# Side-chain substitutions in a nanobody against holo-[acyl-carrier-protein] synthase

This site on bacterial holo-[acyl-carrier-protein] synthase poses a mixed chemical problem. Exposed backbone groups on its strands need well-placed hydrogen-bond partners, while small nonpolar patches lie among charged side chains. A binder has to cover the nonpolar surface without leaving buried polar groups unpaired.

Target sequence: MILGIGSDIVHVPRIARAMEKPRFLARVYTPGERAYAQGRRAGAAASFAARFAGKEAVLKAFGTGLRDGTLRDIEILPDALGAPQVTLAGRFAERAAKLGVAKIWMTLSHEREYATAYCVLEGQR

Starting nanobody (VHH) sequence: QVQLQESGGGLVQAGGSLRLSCAVSGILVSLAAMYWYRQAPGKQRELVAIIRSSGRIEYADSAKGRFTISRDNTKNTVYLQMDNLKPEDTAVYYCNATYNNTFYWGQGTQVTVSS

Co-folded model of the target and the binder:
């Protein structure tokens, strides 16, 4: 059963500008996400923007907002096939357990100046 | 077929220690996010600890300083060392693995702490 759905679109230059501020990357992204996206070199801003959109899509799918959690509690990294894999911690791990989330579907896209993400939360049967 | 089997629960006096184990088959614990949750009677299931595939560890406030999560990649097993146990730690403890966006649950092991 579908427990929630969310999507987001992010302007890549907005993320590029935010990256100029001290601590933005550390406040929003996990160490694994920073290592992965910075490894994209010229593509780093797009990679961060896609993950930002992904985190926002997860928030919308839960429908509870951030509350007392952080965006670092939502980690989005590629699996072996390059597909986004979502790992939850903190309050989002608790919310997922409470709601009976069995699977998180995530897709990321980027074209020119925009990054998008879609998220579906699936429960047990 | 992914299976998680918890063990090591039981009855212990307050101040005592227990080590829980979660033996995993069907996936590698080194590639998953591994969790311990607990559920006390009449309460909702709550997060206790997580160890991510990267090795990064987080604890709930109730577990900090007393509980230690670890993994043994050779045995494909995750542990929860619980020290200085208190009656309020009484619960069924569940292992969870998150891999490939899918959540896998064990059956749980009972921990009872007497005063």
């Amino acid at each position: 059963m579908i427990l929630g759905i969310g999507s987001d679109i992010v302007h890549v230059p907005r993320i590029a500008r935010a990256m100029e501020k001290p601590r933005f990357l550390a406040r929003v992204y996990t160490p694994g996400e920073r290592a992965y996206a910075q490894g994209r070199r010229a593509g780093a801003a797009a990679s961060f923007a896609a993950r930002f959109a992904g985190k926002e899509a997860v928030l919308k799918a839960f429908g509870t907002g951030l509350r007392d959690g952080t965006l670092r509690d939502i980690e989005i990294l590629p699996d072996a096939l390059g597909a986004p894999q979502v790992t939850l911690a903190g309050r989002f791990a608790e919310r997922a357990a409470k709601l009976g989330v069995a699977k998180i579907w995530m897709t990321l896209s980027h074209e020119r100046e925009y990054a998008t993400a879609y998220c579906v939360l699936e429960g047990q049967r | 077929q992914v299976q998680l089997q918890e063990s090591g629960g039981g009855l212990v006096q307050a101040g005592g220690s227990l080590r829980l184990s979660c033996a995993v088959s069907g996936i590698l614990v080194s590639l998953a996010a591994m969790y311990w949750y607990r559920q006390a009677p009449g309460k909702q299931r709550e997060l206790v600890a997580i160890i991510r595939s990267s090795g990064r560890i987080e604890y709930a406030d109730s577990a900090k300083g007393r509980f230690t999560i670890s993994r043994d990649n050779t045995k494909n097993t995750v542990y929860l060392q619980m020290d200085n146990l208190k009656p309020e730690d009484t619960a069924v403890y569940y292992c969870n693995a998150t891999y490939n966006n899918t959540f896998y649950w064990g059956q749980g092991t009972q921990v009872t702490v007497s005063s």

Every structure and effect on binding described here is computed rather than measured. Residues are numbered sequentially along each chain, not by an antibody convention, and all substitutions are in the binder.

In the starting model, the binder's CDR3 loop lies against the target strands carrying Q85 and I104. CDR2 meets target E75, T87 and A89, CDR1 reaches target L88, and the framework rests on the target helix that includes A93 to K98. This nanobody is the first working design, meaning the best design so far, from which each mutant is made and against which it is judged.

## N101W

The predicted interaction between the target and the N101W mutant suffers greatly. In CDR3, N101 hydrogen-bonds to the backbone of target P84, V86 and I104 and lies against Q85 and I104. The mutant cannot be placed reliably on the target, perhaps because a bulky indole cannot stand in for a compact amide among these backbone groups.

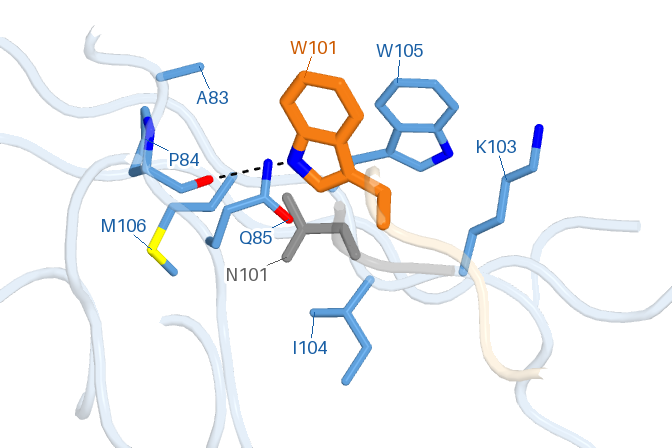
N101W, with the old side chain in gray, the new one in orange and target residues, including P84, Q85 and I104, in blue. Throughout, dashed lines are the polar contacts of just the one model drawn; the description keeps to bonds found in a majority of the models.

## F103Y

Against the target, F103Y makes for a worse predicted binder. F103 in CDR3 touches target A96, V101, A102 and I104, and its backbone pairs with that of A102. An added hydroxyl may be awkward in this nonpolar patch as the starting design sits, but the mutant's placement is too uncertain to show this.

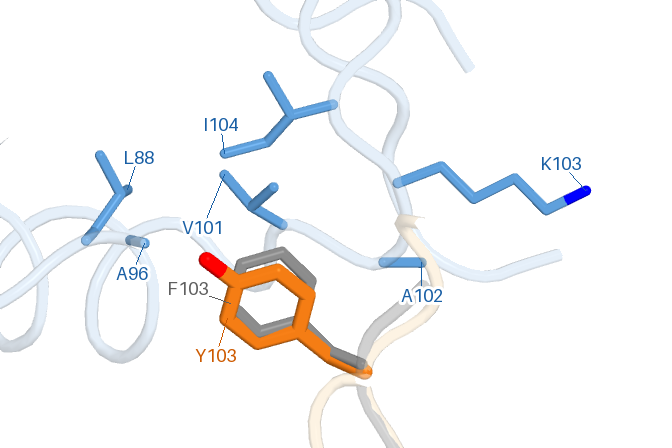
F103Y among target A96, V101, A102 and I104.

## I50P+F103W

The I50P+F103W mutant's engagement with the target likely fades sharply, according to the prediction. I50 in CDR2 normally covers target A89, while F103 occupies the patch around target V101. No dependable complex emerges. Proline could distort the binder's strand and tryptophan could crowd the patch, but their effects cannot be separated.

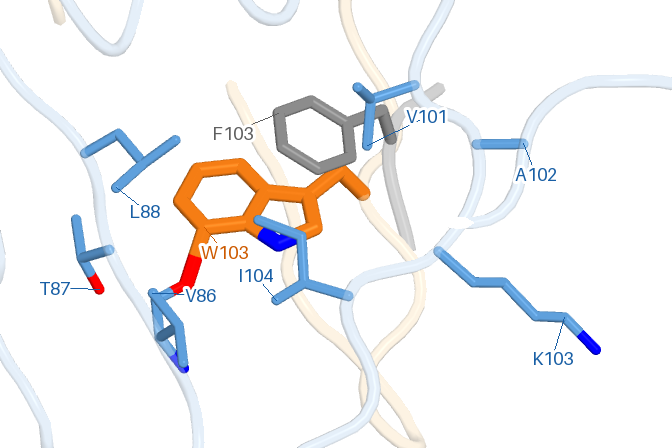
F103W near target L88, V101, A102 and I104.

## N100I

N100I is expected to weaken binding. N100 in CDR3 hydrogen-bonds to target Q85 through its backbone, which isoleucine could in principle also do. With no settled arrangement for the mutant, the contacts do not explain the loss.

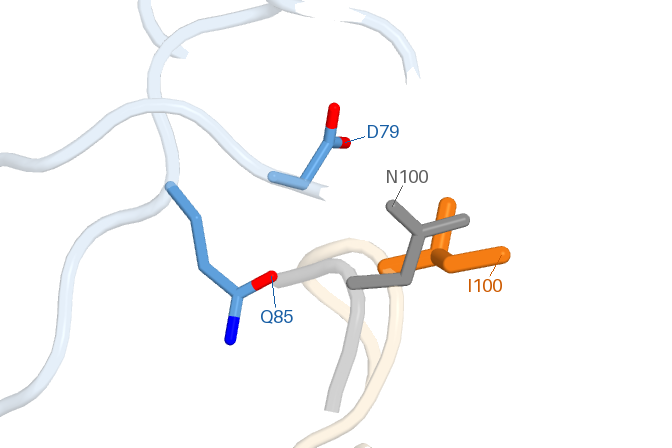
N100I beside target D79 and Q85.

## Y35Q

Y35Q is a large loss for predicted binding. Y35 in CDR1 hydrogen-bonds to the backbone of target L88, whereas the mutant has no well-defined binding mode. Glutamine can form hydrogen bonds too, but it is shorter and more flexible, so it may fail to hold a polar group at the same spot.

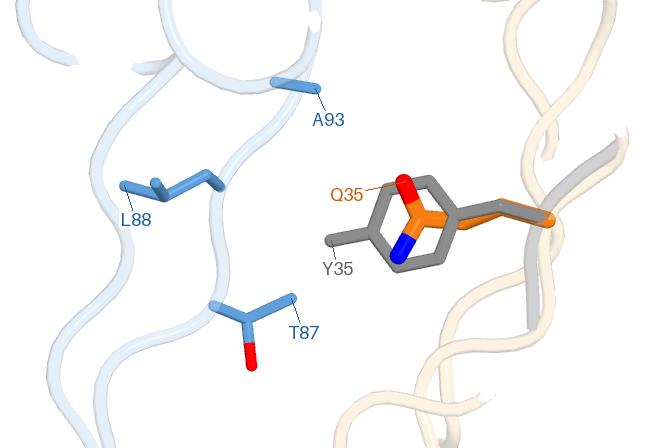
Y35Q, laid onto the earlier design's pose, with target T87, L88 and A93.

## Y35V+T102D

Given Y35V+T102D, the model would expect greatly diminished binding. Valine lacks the hydroxyl with which Y35 reaches target L88. Aspartate adds charge at a CDR3 position that only grazes target A102 and K103. The new contacts are uncertain, and either substitution could contribute to the decline.

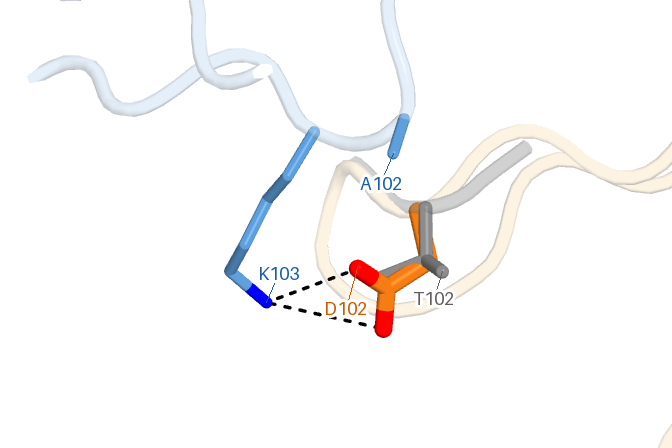
T102D next to target A102 and K103.

## R52I+N101I

The computed interaction between the target and the R52I+N101I mutant suffers heavily. R52 in CDR2 forms a salt bridge with target E75 and leans on T87, while binder N101 bonds to the target's backbone. An isoleucine side chain can fill neither polar role. That may be why no credible complex forms, although each substitution's share is unknown.

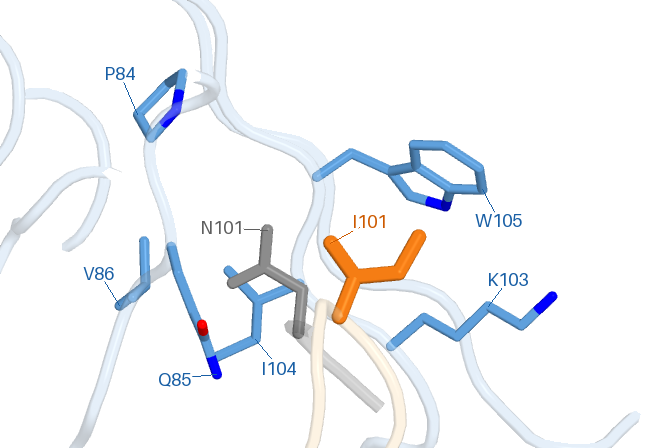
N101I with target P84, Q85, V86 and I104.

## N101Y

N101Y makes for a worse binder in the model, with no clear position on the target. Tyrosine retains hydrogen-bonding ability, but its hydroxyl sits at the far end of a ring. It probably overshoots the backbone groups of target P84, V86 and I104 that asparagine reaches.

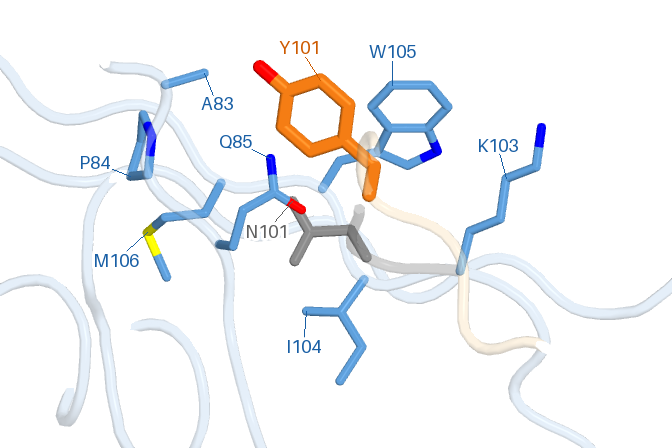
N101Y near target P84, Q85, I104 and M106.

## E58H+T102S

The E58H+T102S mutant's engagement with the target is predicted to fade markedly. E58 in CDR2 sits near the like-charged target D73, and binder T102 makes only glancing contact with target A102 and K103. Removing a repulsion and a methyl group looks harmless, yet the mutant finds no reliable fit. The contacts leave this result unexplained.

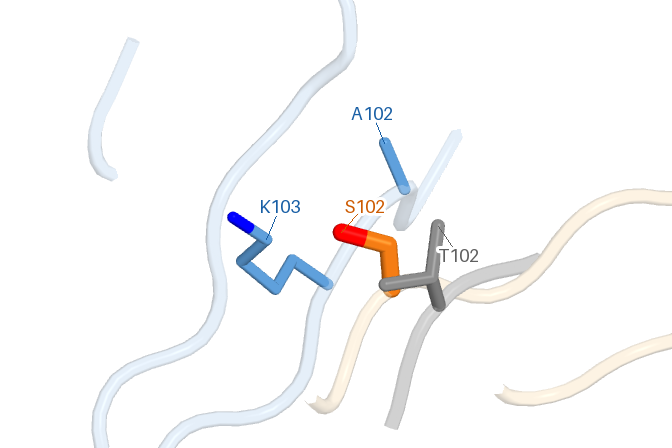
T102S beside target A102 and K103.

## N101Q

N101Q is expected to weaken binding severely. Glutamine keeps the amide and adds just one methylene, but the model no longer places the binder with confidence. Together with the tryptophan and tyrosine results, this suggests that the starting design needs asparagine's short reach to meet the target's backbone around P84 and V86.

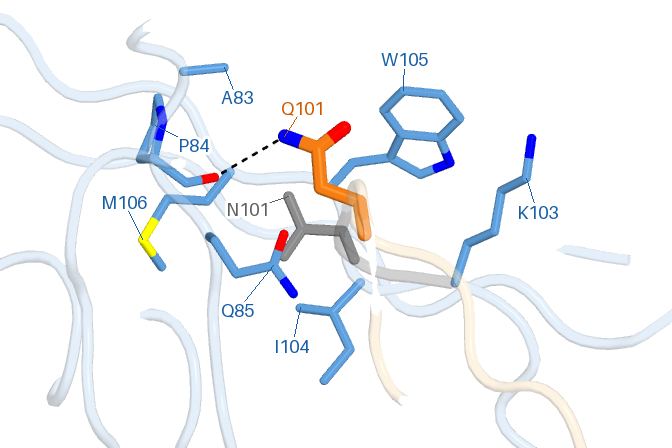
N101Q among target P84, Q85, K103 and I104.

## Y35I

Y35I is a substantial loss for computed binding. The isoleucine side chain cannot hydrogen-bond to target L88, and no trustworthy new contacts appear. Since glutamine also fares poorly, the position seems to need tyrosine's combination of a rigid ring and a polar tip.

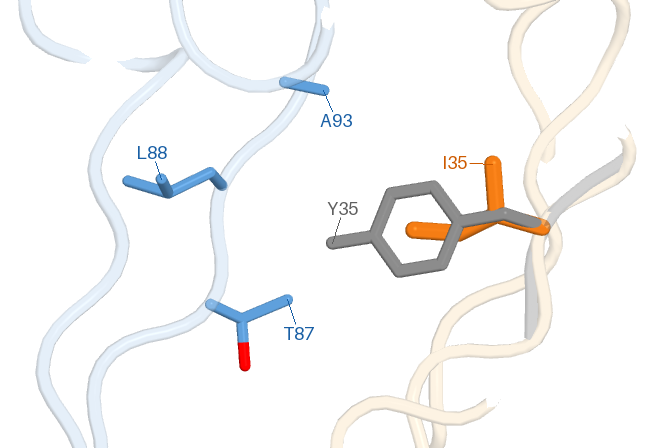
Y35I, superimposed on the earlier design's pose, with target T87, L88 and A93.

## Y99M

Given Y99M, the model would expect much diminished binding. Y99 in CDR3 merely brushes target Q85, so direct contact does not account for the drop or for the mutant's uncertain placement. The ring may instead help to shape the loop.

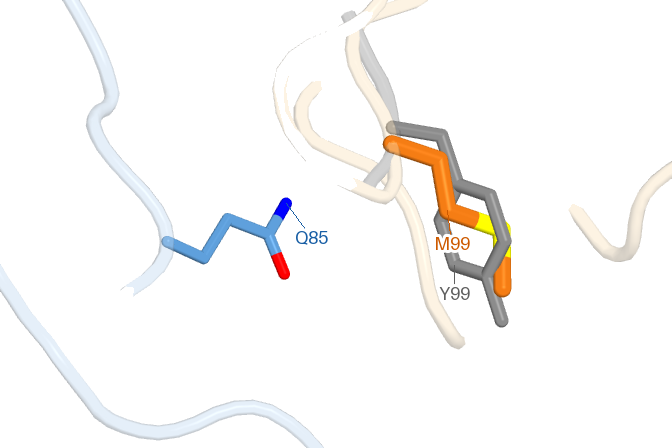
Y99M alongside target Q85.

## R52H

The modelled interaction between the target and the R52H mutant suffers greatly, and the complex is poorly defined. Histidine is shorter than arginine and mostly uncharged at neutral pH. It probably cannot maintain the salt bridge to target E75 or the same contact with T87. The starting nanobody remains the working design.

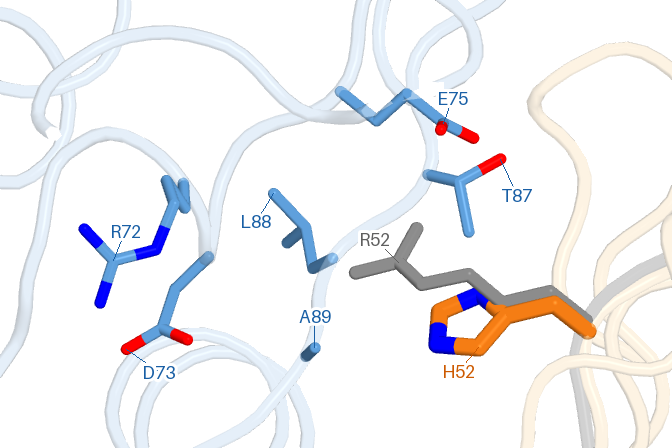
R52H near target D73, E75, T87 and A89.

## T98L

The T98L mutant's engagement with the target is predicted to intensify greatly. T98 in CDR3 hardly reaches target V86, whereas leucine rests against target T87. The longer, nonpolar side chain plausibly fills space that threonine leaves open.

Contacts also shift elsewhere. Binder Y37 now touches target E94, the backbone of binder L47 hydrogen-bonds to that same glutamate, and binder R56 gains a salt bridge with target E75. The bond from binder N100 to target Q85 disappears, as does the one from the N101 side chain to target I104. The benefit may therefore reflect a broader reseating of the nanobody. T98L enters the working design.

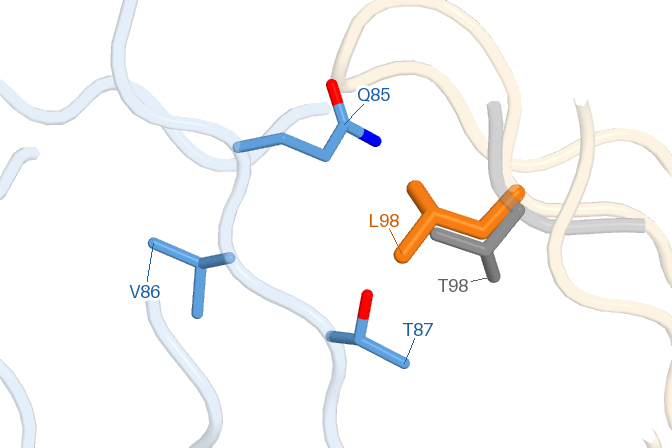
T98L with target Q85, V86 and T87.

## S53R+N100R

S53R+N100R is expected to improve binding. S53 in CDR2 has no persistent target contact, while R53 lies against target Q85. In CDR3, N100 skims target D79 and Q85, and R100 extends this light contact to L81. Longer reach and a positive charge near target D79 could both help, but neither substitution is tested alone. Both are carried forward.

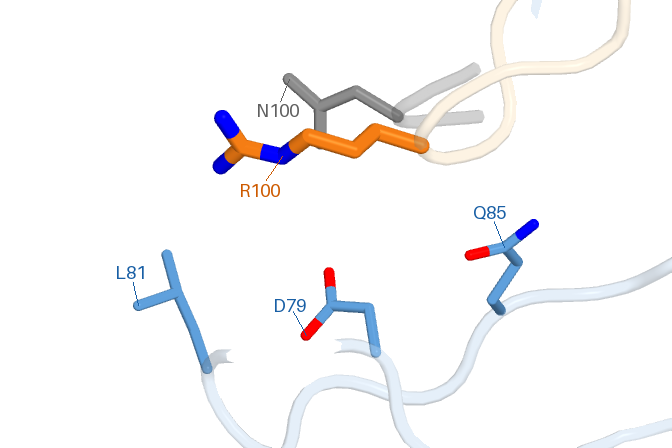
N100R near target D79, L81 and Q85.

## R53Q+R100K

R53Q+R100K is roughly binding-neutral in the prediction. Q53 makes only light contact with target Q85 and T87, where arginine sits more firmly on Q85. K100 grazes target Q85 and K103 and no longer reaches D79 or L81. Other long polar side chains thus seem acceptable, at least as this pair. The working design keeps both arginines.

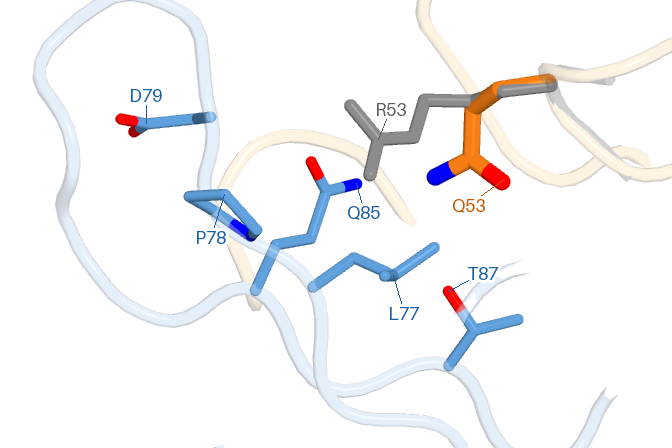
R53Q among target P78, D79, Q85 and T87.

## E58Y

Given E58Y, the model would expect diminished binding. Tyrosine removes the like-charge pairing with target D73 but offers only a faint contact with target G90. Meanwhile, binder N101 loses its hydrogen bonds to target P84 and V86 and its contact with Q85. The ring may shift the binder unfavorably, although these distant losses do not establish the cause. E58 stays.

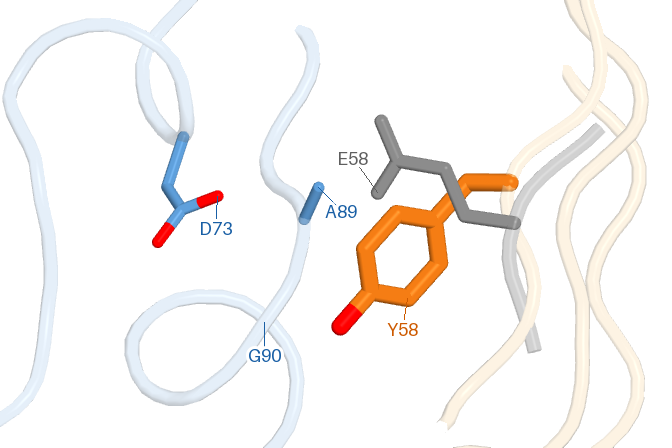
E58Y beside target D73, A89 and G90.

## R56I

The predicted interaction between the target and the R56I mutant is essentially unaffected. This CDR2 position gives up its salt bridge with target E75, and isoleucine makes no lasting contact in its place. Binder R53 gains a hydrogen bond to target Q85, which may compensate, and binder R52 may already be a sufficient partner for E75. The working design retains R56.

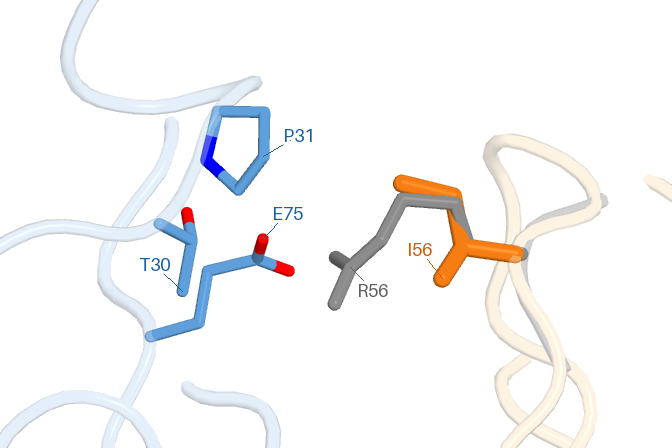
R56I with target T30, P31 and E75.

## F103Y on the T98L+S53R+N100R background

Against the target, F103Y now makes for a better predicted binder. Y103 keeps the contacts with target V101, A102 and I104 and the backbone pairing with A102, but no longer touches A96. Binder R100 settles against target D79, and binder T102 against target K103. Binder N101 loses its contacts with target P84, Q85 and V86, as it does with E58Y, so that loss need not be harmful in itself.

The same substitution is unfavorable in the starting nanobody. The intervening substitutions may seat CDR3 so that it accommodates the hydroxyl. F103Y is kept.

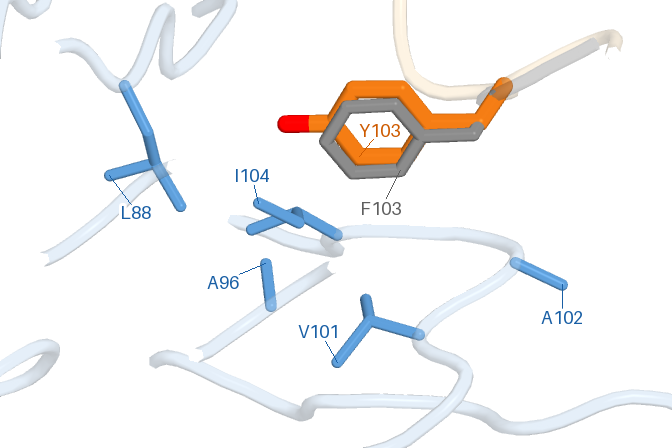
F103Y near target L88, A96, V101, A102 and I104.

## S53R+T98L+N100R+F103Y

The best design overall carries these four substitutions. Its predicted binding is far better than that of the starting nanobody, and its interface is modelled with confidence.

Final sequence: QVQLQESGGGLVQAGGSLRLSCAVSGILVSLAAMYWYRQAPGKQRELVAIIRRSGRIEYADSAKGRFTISRDNTKNTVYLQMDNLKPEDTAVYYCNALYRNTYYWGQGTQVTVSS

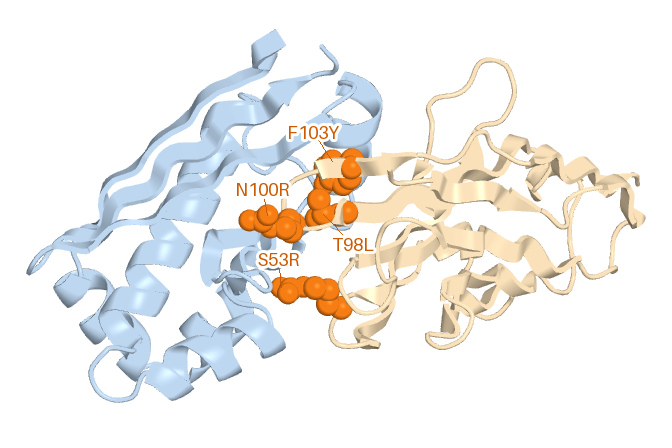
The whole final complex, with the target in pale blue, the binder in pale orange and the side chains that differ from the start as orange spheres.

## What the predictions favor at this site

The predictions favor nonpolar contact along the target's strands. Leucine at binder position 98, which finally covers target Q85 and T87, gives the largest gain. An aromatic ring at binder position 103 covers target V101, A102 and I104, with tyrosine preferred only in the later background. The backbones of binder residues 101 and 103 pair with those of target I104 and A102. Framework residues Y37, Q44, L47 and W105 contact the target's helix, although their alternatives are untested.

Around this core, the predictions favor polar groups with the appropriate reach: tyrosine at binder position 35 for the backbone of target L88, arginine at 52 for target E75 and, at least in the starting design, a compact asparagine at 101. Long polar side chains suit binder positions 53 and 100 as a pair. In the final model, R53 hydrogen-bonds to the backbone of target P78 and R100 forms a salt bridge with target D79. The additional bridge from binder R56 to target E75 appears dispensable.

The predictions argue against enlarging binder N101, shortening Y35 or R52, and introducing methionine at 99 or isoleucine at 100. They also favor keeping binder E58 despite the nearby like charge. Most of these cautions come from the starting background, and F103Y shows that a disfavored substitution can merit retesting once the surrounding interface changes.